# Fitting a minibinder to a phosphoserine phosphatase

The surface covered by this binder runs from the helices near the target's N-terminus to a neighboring stretch of loops and helices lined with leucines and phenylalanines, with polar and charged residues around its edges. The target is a phosphoserine phosphatase from Actinomycetota, and the binder is a 93-residue miniprotein. Nothing was measured in a lab: the structures were predicted, and each effect was judged from the computed interface.

Target sequence: MRQRLALLAEHNLTMSAIAQVISTLHPLPGAKDFLDALREKTQVIILSDTFEQFGLPFMRQLGMPTLLCHRLIVENDSIVDFELRQVDQKRRAVEAFKALNYRVAAAGDSYNDTAMLASADAGFLFHAPDNVIAEFPQFPSLSSFSELLEHLSGALDL

Starting binder: GGDFLFLSEEQRRRFLIRLLEIIRQNASADSPEALEAVFELFDGDYYELLFDFDDDDDDRRRARRRFFRLFRAVGFSDEEIERNYQEFIRRRR

In silico complex, binder last:
């Protein structure tokens, strides 16, 4: 990974260039309204394998929910290193909150979320690919933010 | 989701295309390692989607078509795309 970061700098893929591209992206319609509605009922944490420099612009558009992710090390606009917050961080975050005696409901959209979903007290697939849905039938598959709000709320008796 | 929670698949693809365009436009070298680093650093789920297929030949052909469509949109020639595709397949774990 670190050797490959030098290749990005050699090709002018700087933090400023990436940030400019990120500025053209926006969360799914309805995502902010969903998070706002859910946060009226419970605490919400976003678990992502992104880096905080990439994720913060989206968090600003979503009302600054708590984001647990990784971190890039930037020097003179070049990405020179990274810090993983934790290996297997999505699953381990759920386990940590359960160790603090919280009940955890989790949602994810991909294969690499399935360990997190299995560790939660209730796990849900949201906008997941058909092959993930078929392989993990134990997780209800949801396709709208209203379904997601209902099922997360119901799982936590909210 | 991938590296950007609540992004559509189309937006994730456009993000990748824009990053690959930056690399291509500044290429003093056409390096498969640099192109692969973009996928690993910024959207590992999309990388897995492109190359995560079983023994089904239809899935392989579909994944290959997605790869070629992505790189053509960036402006790579079919020869360049084939070379990068074979390198990505070789590196897959």
């Amino acid at each position: 990974m670190r050797q490959r970061l030098a290749l990005l700098a050699e090709h002018n893929l700087t933090m400023s260039a990436i940030a400019q591209v990120i500025s053209t992206l926006h969360p799914l319609p309805g995502a902010k309204d969903f998070l706002d509605a859910l946060r009226e009922k419970t605490q919400v944490i976003i678990l992502s394998d992104t880096f905080e420099q990439f994720g913060l612009p989206f968090m600003r558009q979503l009302g600054m929910p708590t984001l647990l992710c990784h971190r890039l090390i930037v020097e003179n606009d070049s990405i020179v290193d990274f810090e993983l917050r934790q290996v297997d961080q999505k699953r381990r975050a759920v386990e940590a909150f359960k160790a603090l005696n919280y009940r955890v409901a989790a949602a994810g959209d991909s294969y690499n979320d399935t360990a997190m979903l299995a560790s939660a007290d209730a796990g849900f697939l949201f906008h997941a690919p058909d092959n993930v849905i078929a392989e993990f039938p134990q997780f209800p598959s949801l396709s709208s933010f209203s379904e997601l709000l209902e099922h997360l709320s119901g799982a936590l008796d909210l | 989701g991938g590296d950007f929670l609540f992004l559509s698949e189309e937006q994730r693809r456009r993000f990748l295309i824009r990053l690959l365009e930056i690399i291509r436009q500044n290429a003093s070298a056409d390096s498969p390692e640099a192109l692969e680093a973009v996928f690993e650093l910024f959207d590992g789920d999309y990388y897995e989607l492109l190359f995560d297929f079983d023994d089904d030949d239809d899935d392989r052909r579909r994944a290959r078509r997605r790869f070629f469509r992505l790189f053509r949109a960036v402006g790579f020639s079919d020869e360049e795309i084939e070379r990068n595709y074979q390198e990505f397949i070789r590196r897959r774990r």

Each step made substitutions in the baseline, the best binder up to that point.

## Step 1: R18Y + I23M

In the binder's first helix, Arg18 rested on target Val21, and Ile23 on target His11 and Leu13. The pair was predicted to be deleterious. The variant could not be placed reliably on the target, so no contacts explain the result.

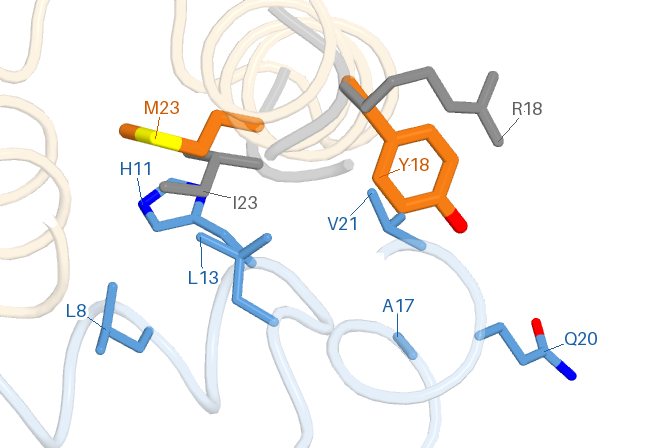
R18Y and I23M near target His11, Leu13 and Val21, with old side chains gray, new ones orange and target residues blue. Throughout, dashed lines are the polar contacts of just the one model drawn; a bond that most other predictions lack is treated as absent in the text.

## Step 2: S8E + L41F

Binder loop residue Ser8 grazed target Leu28, while Leu41, in the second helix, lay against target Leu5 and Phe51. This variant ranked worse. Its position on the target was also uncertain, leaving the cause open.

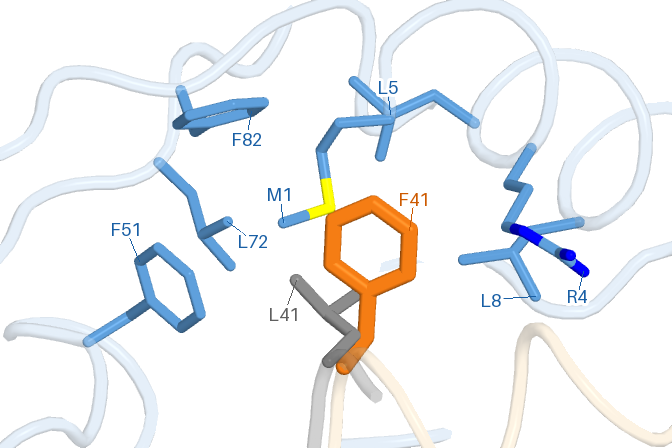
L41F with target Leu5, Leu8 and Phe51.

## Step 3: L5P + R83A

Leu5, in the binder's N-terminal loop, only brushed target Ile46, and Arg83, in the fifth helix, had no lasting contact. Predicted affinity rose sharply, and both substitutions entered the baseline.

Pro5 nestled against target Ile46 and Met59, while Ala83 stayed off the interface. Nearby, binder Asp3 gained a backbone hydrogen bond to target Ser48, and binder Phe4 reached target Leu25. Proline may have stiffened the loop in a shape that fits, though its effect was not isolated.

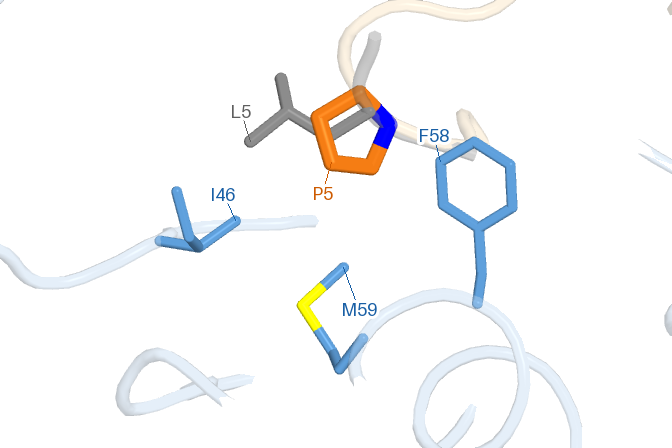
L5P with target Ile46, Phe58 and Met59.

## Step 4: E33G + D45E

Glu33, in the binder's second helix, skimmed target Arg4 and Leu7; Asp45, in the third, hydrogen-bonded to target Asn112. The pair came out ahead in the prediction and was carried forward.

Gly33 remained marginal, and Glu45 gave up the hydrogen bond. Binder Ala34 newly met target Leu7, perhaps because the helix sat closer, but the contacts explain little of the gain.

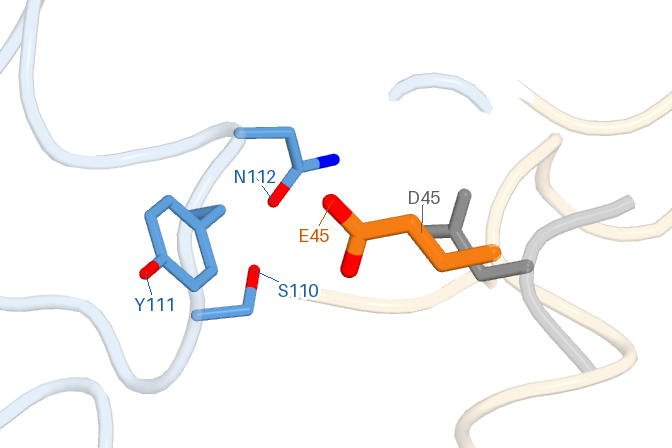
D45E with target Ser110, Tyr111 and Asn112.

## Step 5: F15L + N26S

Binder Phe15 covered target Val21, Ile22 and Leu25, and loop residue Asn26 hydrogen-bonded to target His11 and Asn12. The change was predicted to be neutral, so the baseline stayed.

Leu15 lost target Ile22, and Ser26 lost the hydrogen bonds. New contacts, from binder Phe42 to target Ile22 and binder Ser28 to target His11, may have compensated.

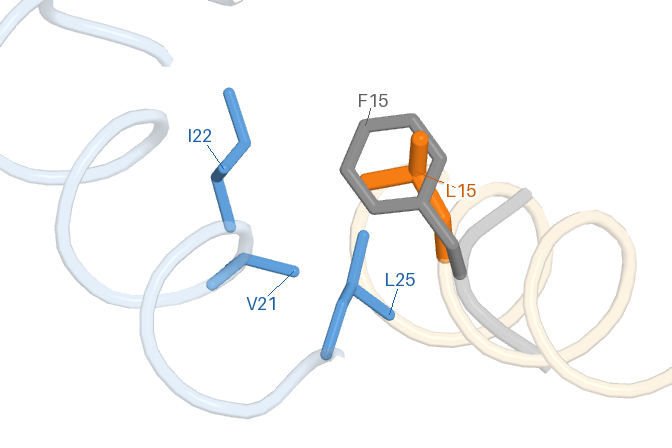
F15L with target Val21, Ile22 and Leu25.

## Step 6: F6M + S31T

Binder Phe6 filled a hydrophobic pocket formed by target Ala31, Phe34, Leu35, Leu62, Phe126 and Phe145. Binder Ser31 hydrogen-bonded to target His11. The calculation disfavored the pair.

Thr31 kept that bond, but Met6 no longer reached target Phe126. A flexible chain probably fills this aromatic pocket less well than a phenyl ring.

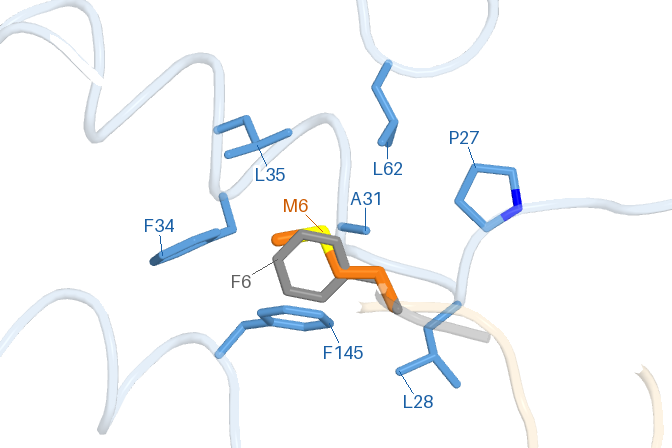
F6M with target Ala31, Phe34, Leu35, Leu62 and Phe145.

## Step 7: G2K + F15W

Binder Gly2 lay at the fringe of target Ser48 and Asp109, and binder Phe15 spanned target Val21, Ile22 and Leu25. Predicted affinity fell steeply.

Lys2 leaned on target Asp109 without forming a salt bridge, and Trp15 retained only target Leu25. The indole may be too bulky for a patch that had accepted leucine, although the lysine could also have contributed.

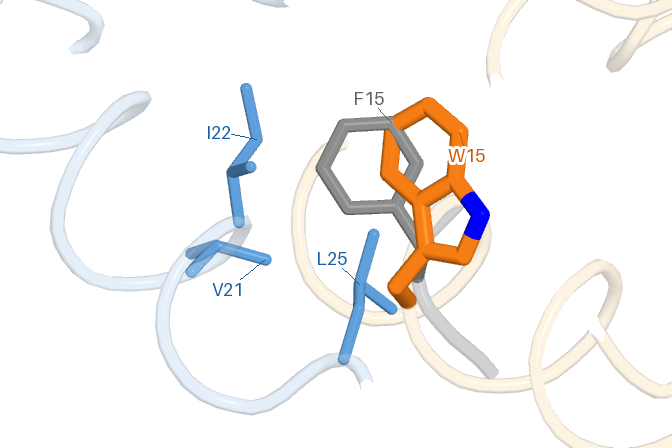
F15W with target Val21, Ile22 and Leu25.

## Step 8: A34Y + E40K

On the binder's second helix, Ala34 sat against target Leu7 and His11, while Glu40 touched target Met1 and formed a salt bridge with target Arg4. The variant came out behind in the prediction.

Tyr34 lost target Leu7, Lys40 lost the salt bridge, and binder Ser31 let go of target His11. Crowding and charge reversal were both plausible causes.

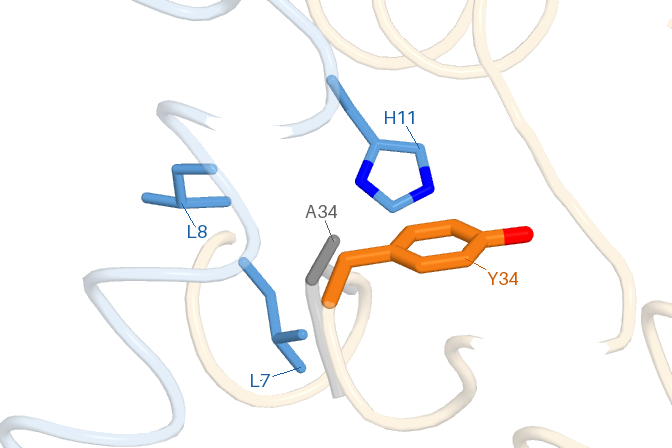
A34Y with target Leu7, Leu8 and His11.

## Step 9: F4W + L19I

Binder Phe4 lay among target Ile22, Leu25, Phe54 and Phe58, and binder Leu19 bridged target Leu13 and Val21. The result ranked about level with the baseline and was not kept.

Trp4 traded target Leu25 for Gly55, while Ile19 held only target Leu13. This site apparently had room for a larger ring.

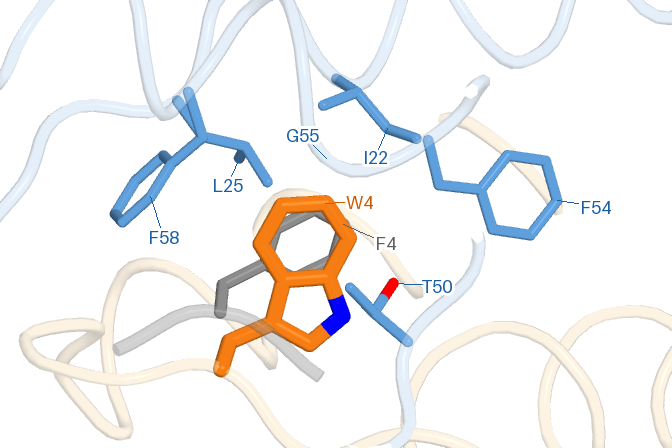
F4W with target Ile22, Leu25, Phe54, Gly55 and Phe58.

## Step 10: R18E + N26S

Binder Arg18 leaned on target Val21, and binder Asn26 hydrogen-bonded to target His11 and Asn12. Together, the substitutions were predicted to be deleterious.

Glu18 still touched target Val21, while Ser26 again lost the hydrogen bonds. Since N26S had been tolerated alongside F15L, suspicion fell on the charge reversal, though the contacts showed no clear reason.

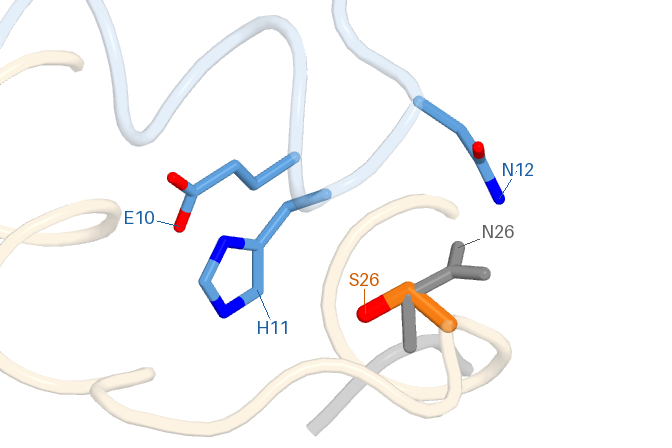
N26S with target Glu10, His11 and Asn12.

## Step 11: D3N + N26L

Binder Asp3 touched target Thr50 and made a backbone hydrogen bond to target Ser48; binder Asn26 was bonded to target His11 and Asn12. The calculation strongly disfavored this variant.

Asn3 bonded to target Thr50 instead of Ser48. Leu26 could not hydrogen-bond through its side chain, and binder Ser31 also lost its bond to target His11. Disrupting both polar sites at once may have been costly.

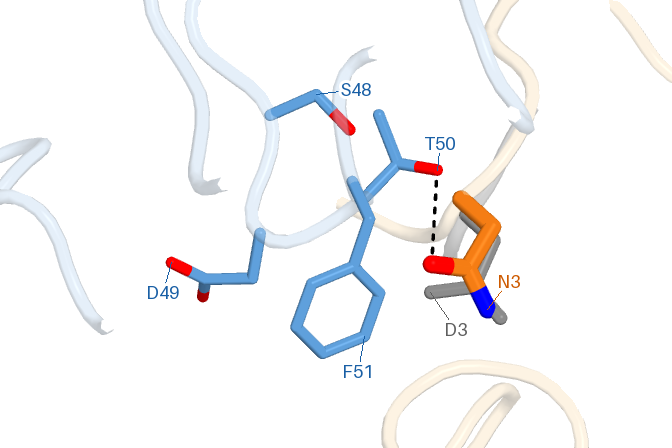
D3N with target Ser48, Asp49 and Thr50.

## Step 12: I22Y + F42Y

Binder Ile22 contacted target Asn12 and Leu13, and binder Phe42 met target Phe54. Predicted affinity was essentially unchanged, and the baseline stood.

Tyr22 extended to target Ala17, whereas Tyr42 had no stable partner. The gain and loss may have offset each other.

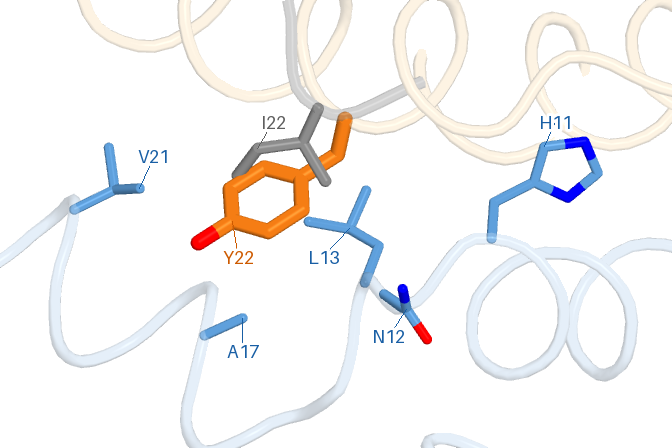
I22Y with target Asn12, Leu13 and Ala17.

## Step 13: L19P + E45F

Binder Leu19 touched target Leu13 and Val21, while binder Glu45 hovered near target Ser110, Tyr111 and Asn112. The pair came out even in the prediction and was set aside.

Pro19 kept target Leu13, and Phe45 merely brushed target Thr50. Proline usually strains a helix, but as in step 9, position 19 seemed able to do without target Val21.

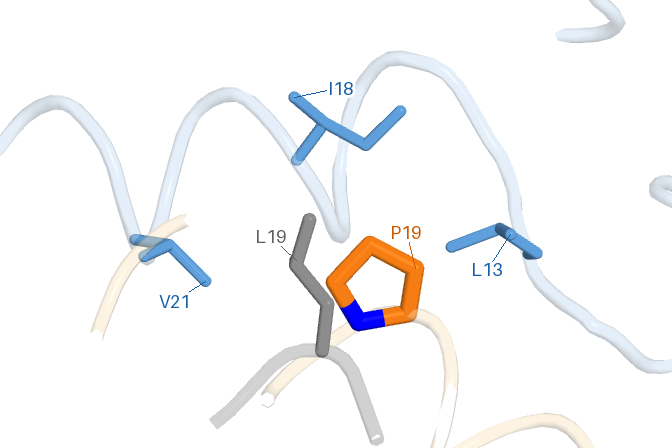
L19P with target Leu13, Ile18 and Val21.

## Step 14: L7Y + R91E

Binder loop residue Leu7 was tucked against target Leu25 and Phe58; Arg91, in the fifth helix, had no consistent partner. This design ranked far worse.

The binder shifted on the target. Glu91 gained a salt bridge with target Arg4, but Tyr7 left its hydrophobic site, and binder Asp3 and Phe4 lost contacts. A larger, more polar side chain at position 7 may have dislodged the loop.

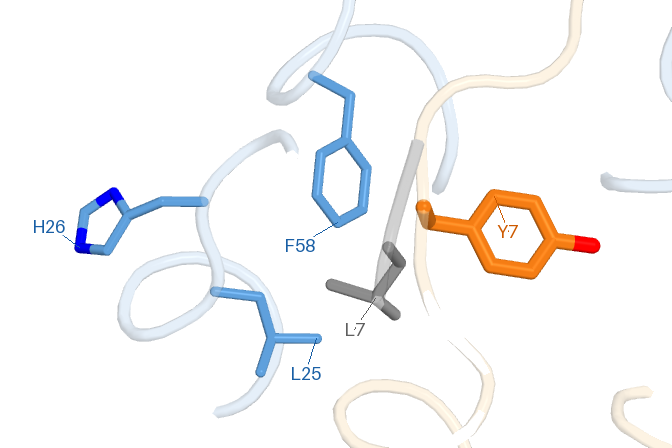
L7Y with target Leu25, His26 and Phe58.

## Step 15: A34S + R91A

Binder Ala34 fitted against target Leu7 and His11, while binder Arg91 stood clear of the interface. Predicted affinity fell.

Ala91 also made no lasting contact. Ser34 loosened from both partners, and binder Ser31 lost its bond to target His11. Together with step 8, this suggested that position 34 suits a small, nonpolar residue.

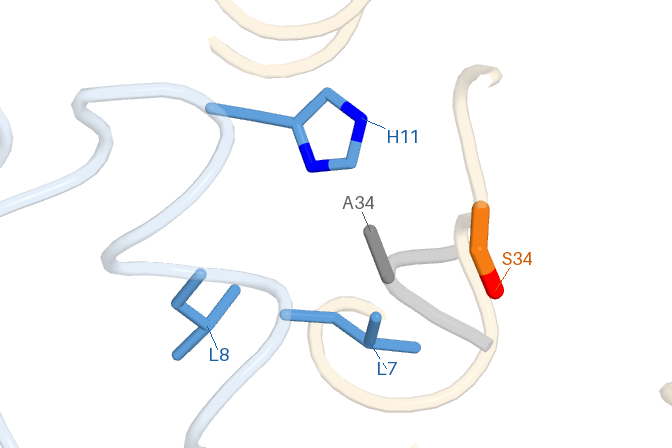
A34S with target Leu7, Leu8 and His11.

## Step 16: F6W + E36D

Binder Phe6 occupied its hydrophobic pocket, and binder Glu36 formed a salt bridge with target Arg4. The pair was disfavored by the calculation.

Trp6 gained target Pro27 but lost Leu35, Leu62 and Phe126, and binder Pro5 came away from target Ile46 and Met59. Asp36 lost the salt bridge. The ring was probably too large and the acid too short.

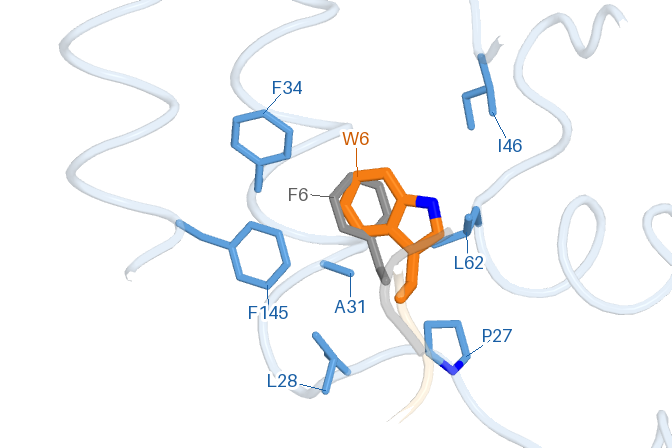
F6W with target Pro27, Ala31, Phe34, Leu62 and Phe145.

## Step 17: G2F + A27T

Both positions lay in binder loops: Gly2 skirted target Ser48 and Asp109, and Ala27 had no regular contact. The change was predicted to be beneficial and became the baseline.

Phe2 reached target Leu25, and binder Asp3 gained a hydrogen bond to the backbone of target Asp49. Thr27 stayed off the interface. Added hydrophobic burial was a likely reason, though neither substitution was tested alone.

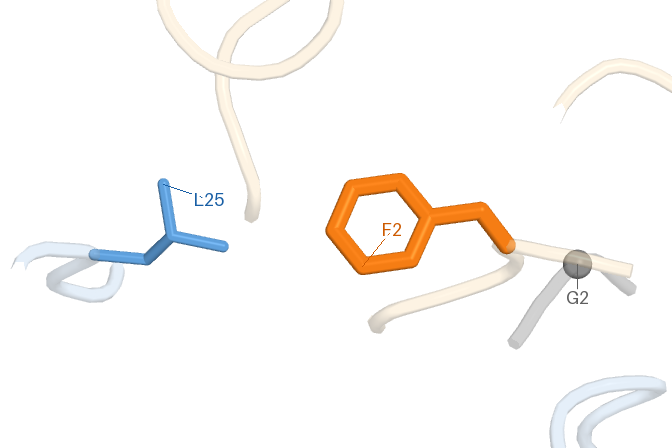
G2F with target Leu25, the old binder overlaid on the new pose.

## Step 18: I23P + F39E

Binder Ile23 lay against target His11 and Leu13, while Phe39, in the second helix, had no stable target contact. The variant came out far behind in the prediction.

Pro23 and binder Leu19 both lost target Leu13, and binder Phe2 moved from target Leu25 to Phe54. Glu39 found no partner. Proline may have distorted the first helix, or the new charge may have disturbed the binder's own fold.

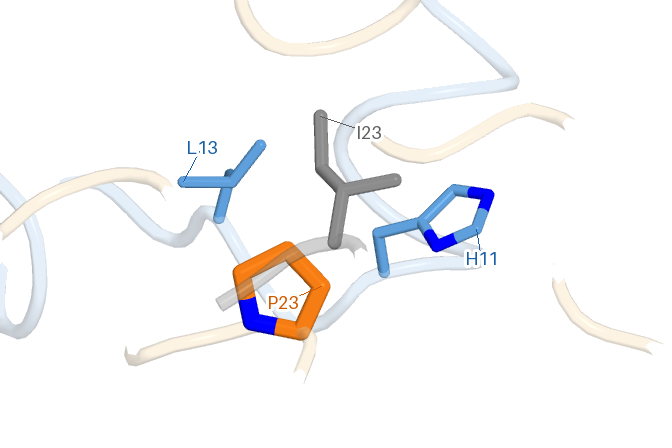
I23P with target His11 and Leu13.

## The final design

The best binder came from step 17 and carried G2F + L5P + A27T + E33G + D45E + R83A. It ranked far better than the start, with a confidently predicted interface.

Final binder: GFDFPFLSEEQRRRFLIRLLEIIRQNTSADSPGALEAVFELFDGEYYELLFDFDDDDDDRRRARRRFFRLFRAVGFSDEEIEANYQEFIRRRR

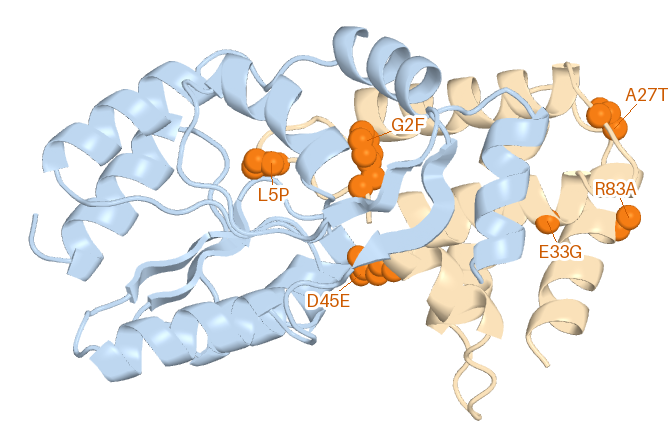
The final complex, with the target pale blue, the binder pale orange and side chains that differ from the start as orange spheres.

## What this target wants

Because substitutions came in pairs, these preferences are inferences. The predictions favor a largely hydrophobic N-terminal loop on the binder: Phe2 on target Leu25, an aromatic at position 4 beside target Phe54 and Phe58, Pro5 against target Ile46 and Met59, Phe6 in the pocket lined by target Phe34 and Leu62, and Leu7 between target Leu25 and Phe58. Binder Asp3 adds hydrogen bonds and a salt bridge with target Lys90.

Along the helices, they favor phenylalanine or leucine at binder position 15, isoleucine at 23 and alanine at 34. Polar residues at binder positions 26 and 31 suit target His11 and Asn12, and glutamates at 36 and 40 suit target Arg4. Binder positions 19, 22 and 45 appear more forgiving.

The predictions argue against oversized rings at binder positions 6, 7, 15 and 34, methionine at 6, serine at 34 and proline at 23. They also discourage replacing binder Arg18 or shortening or reversing the acids that face target Arg4.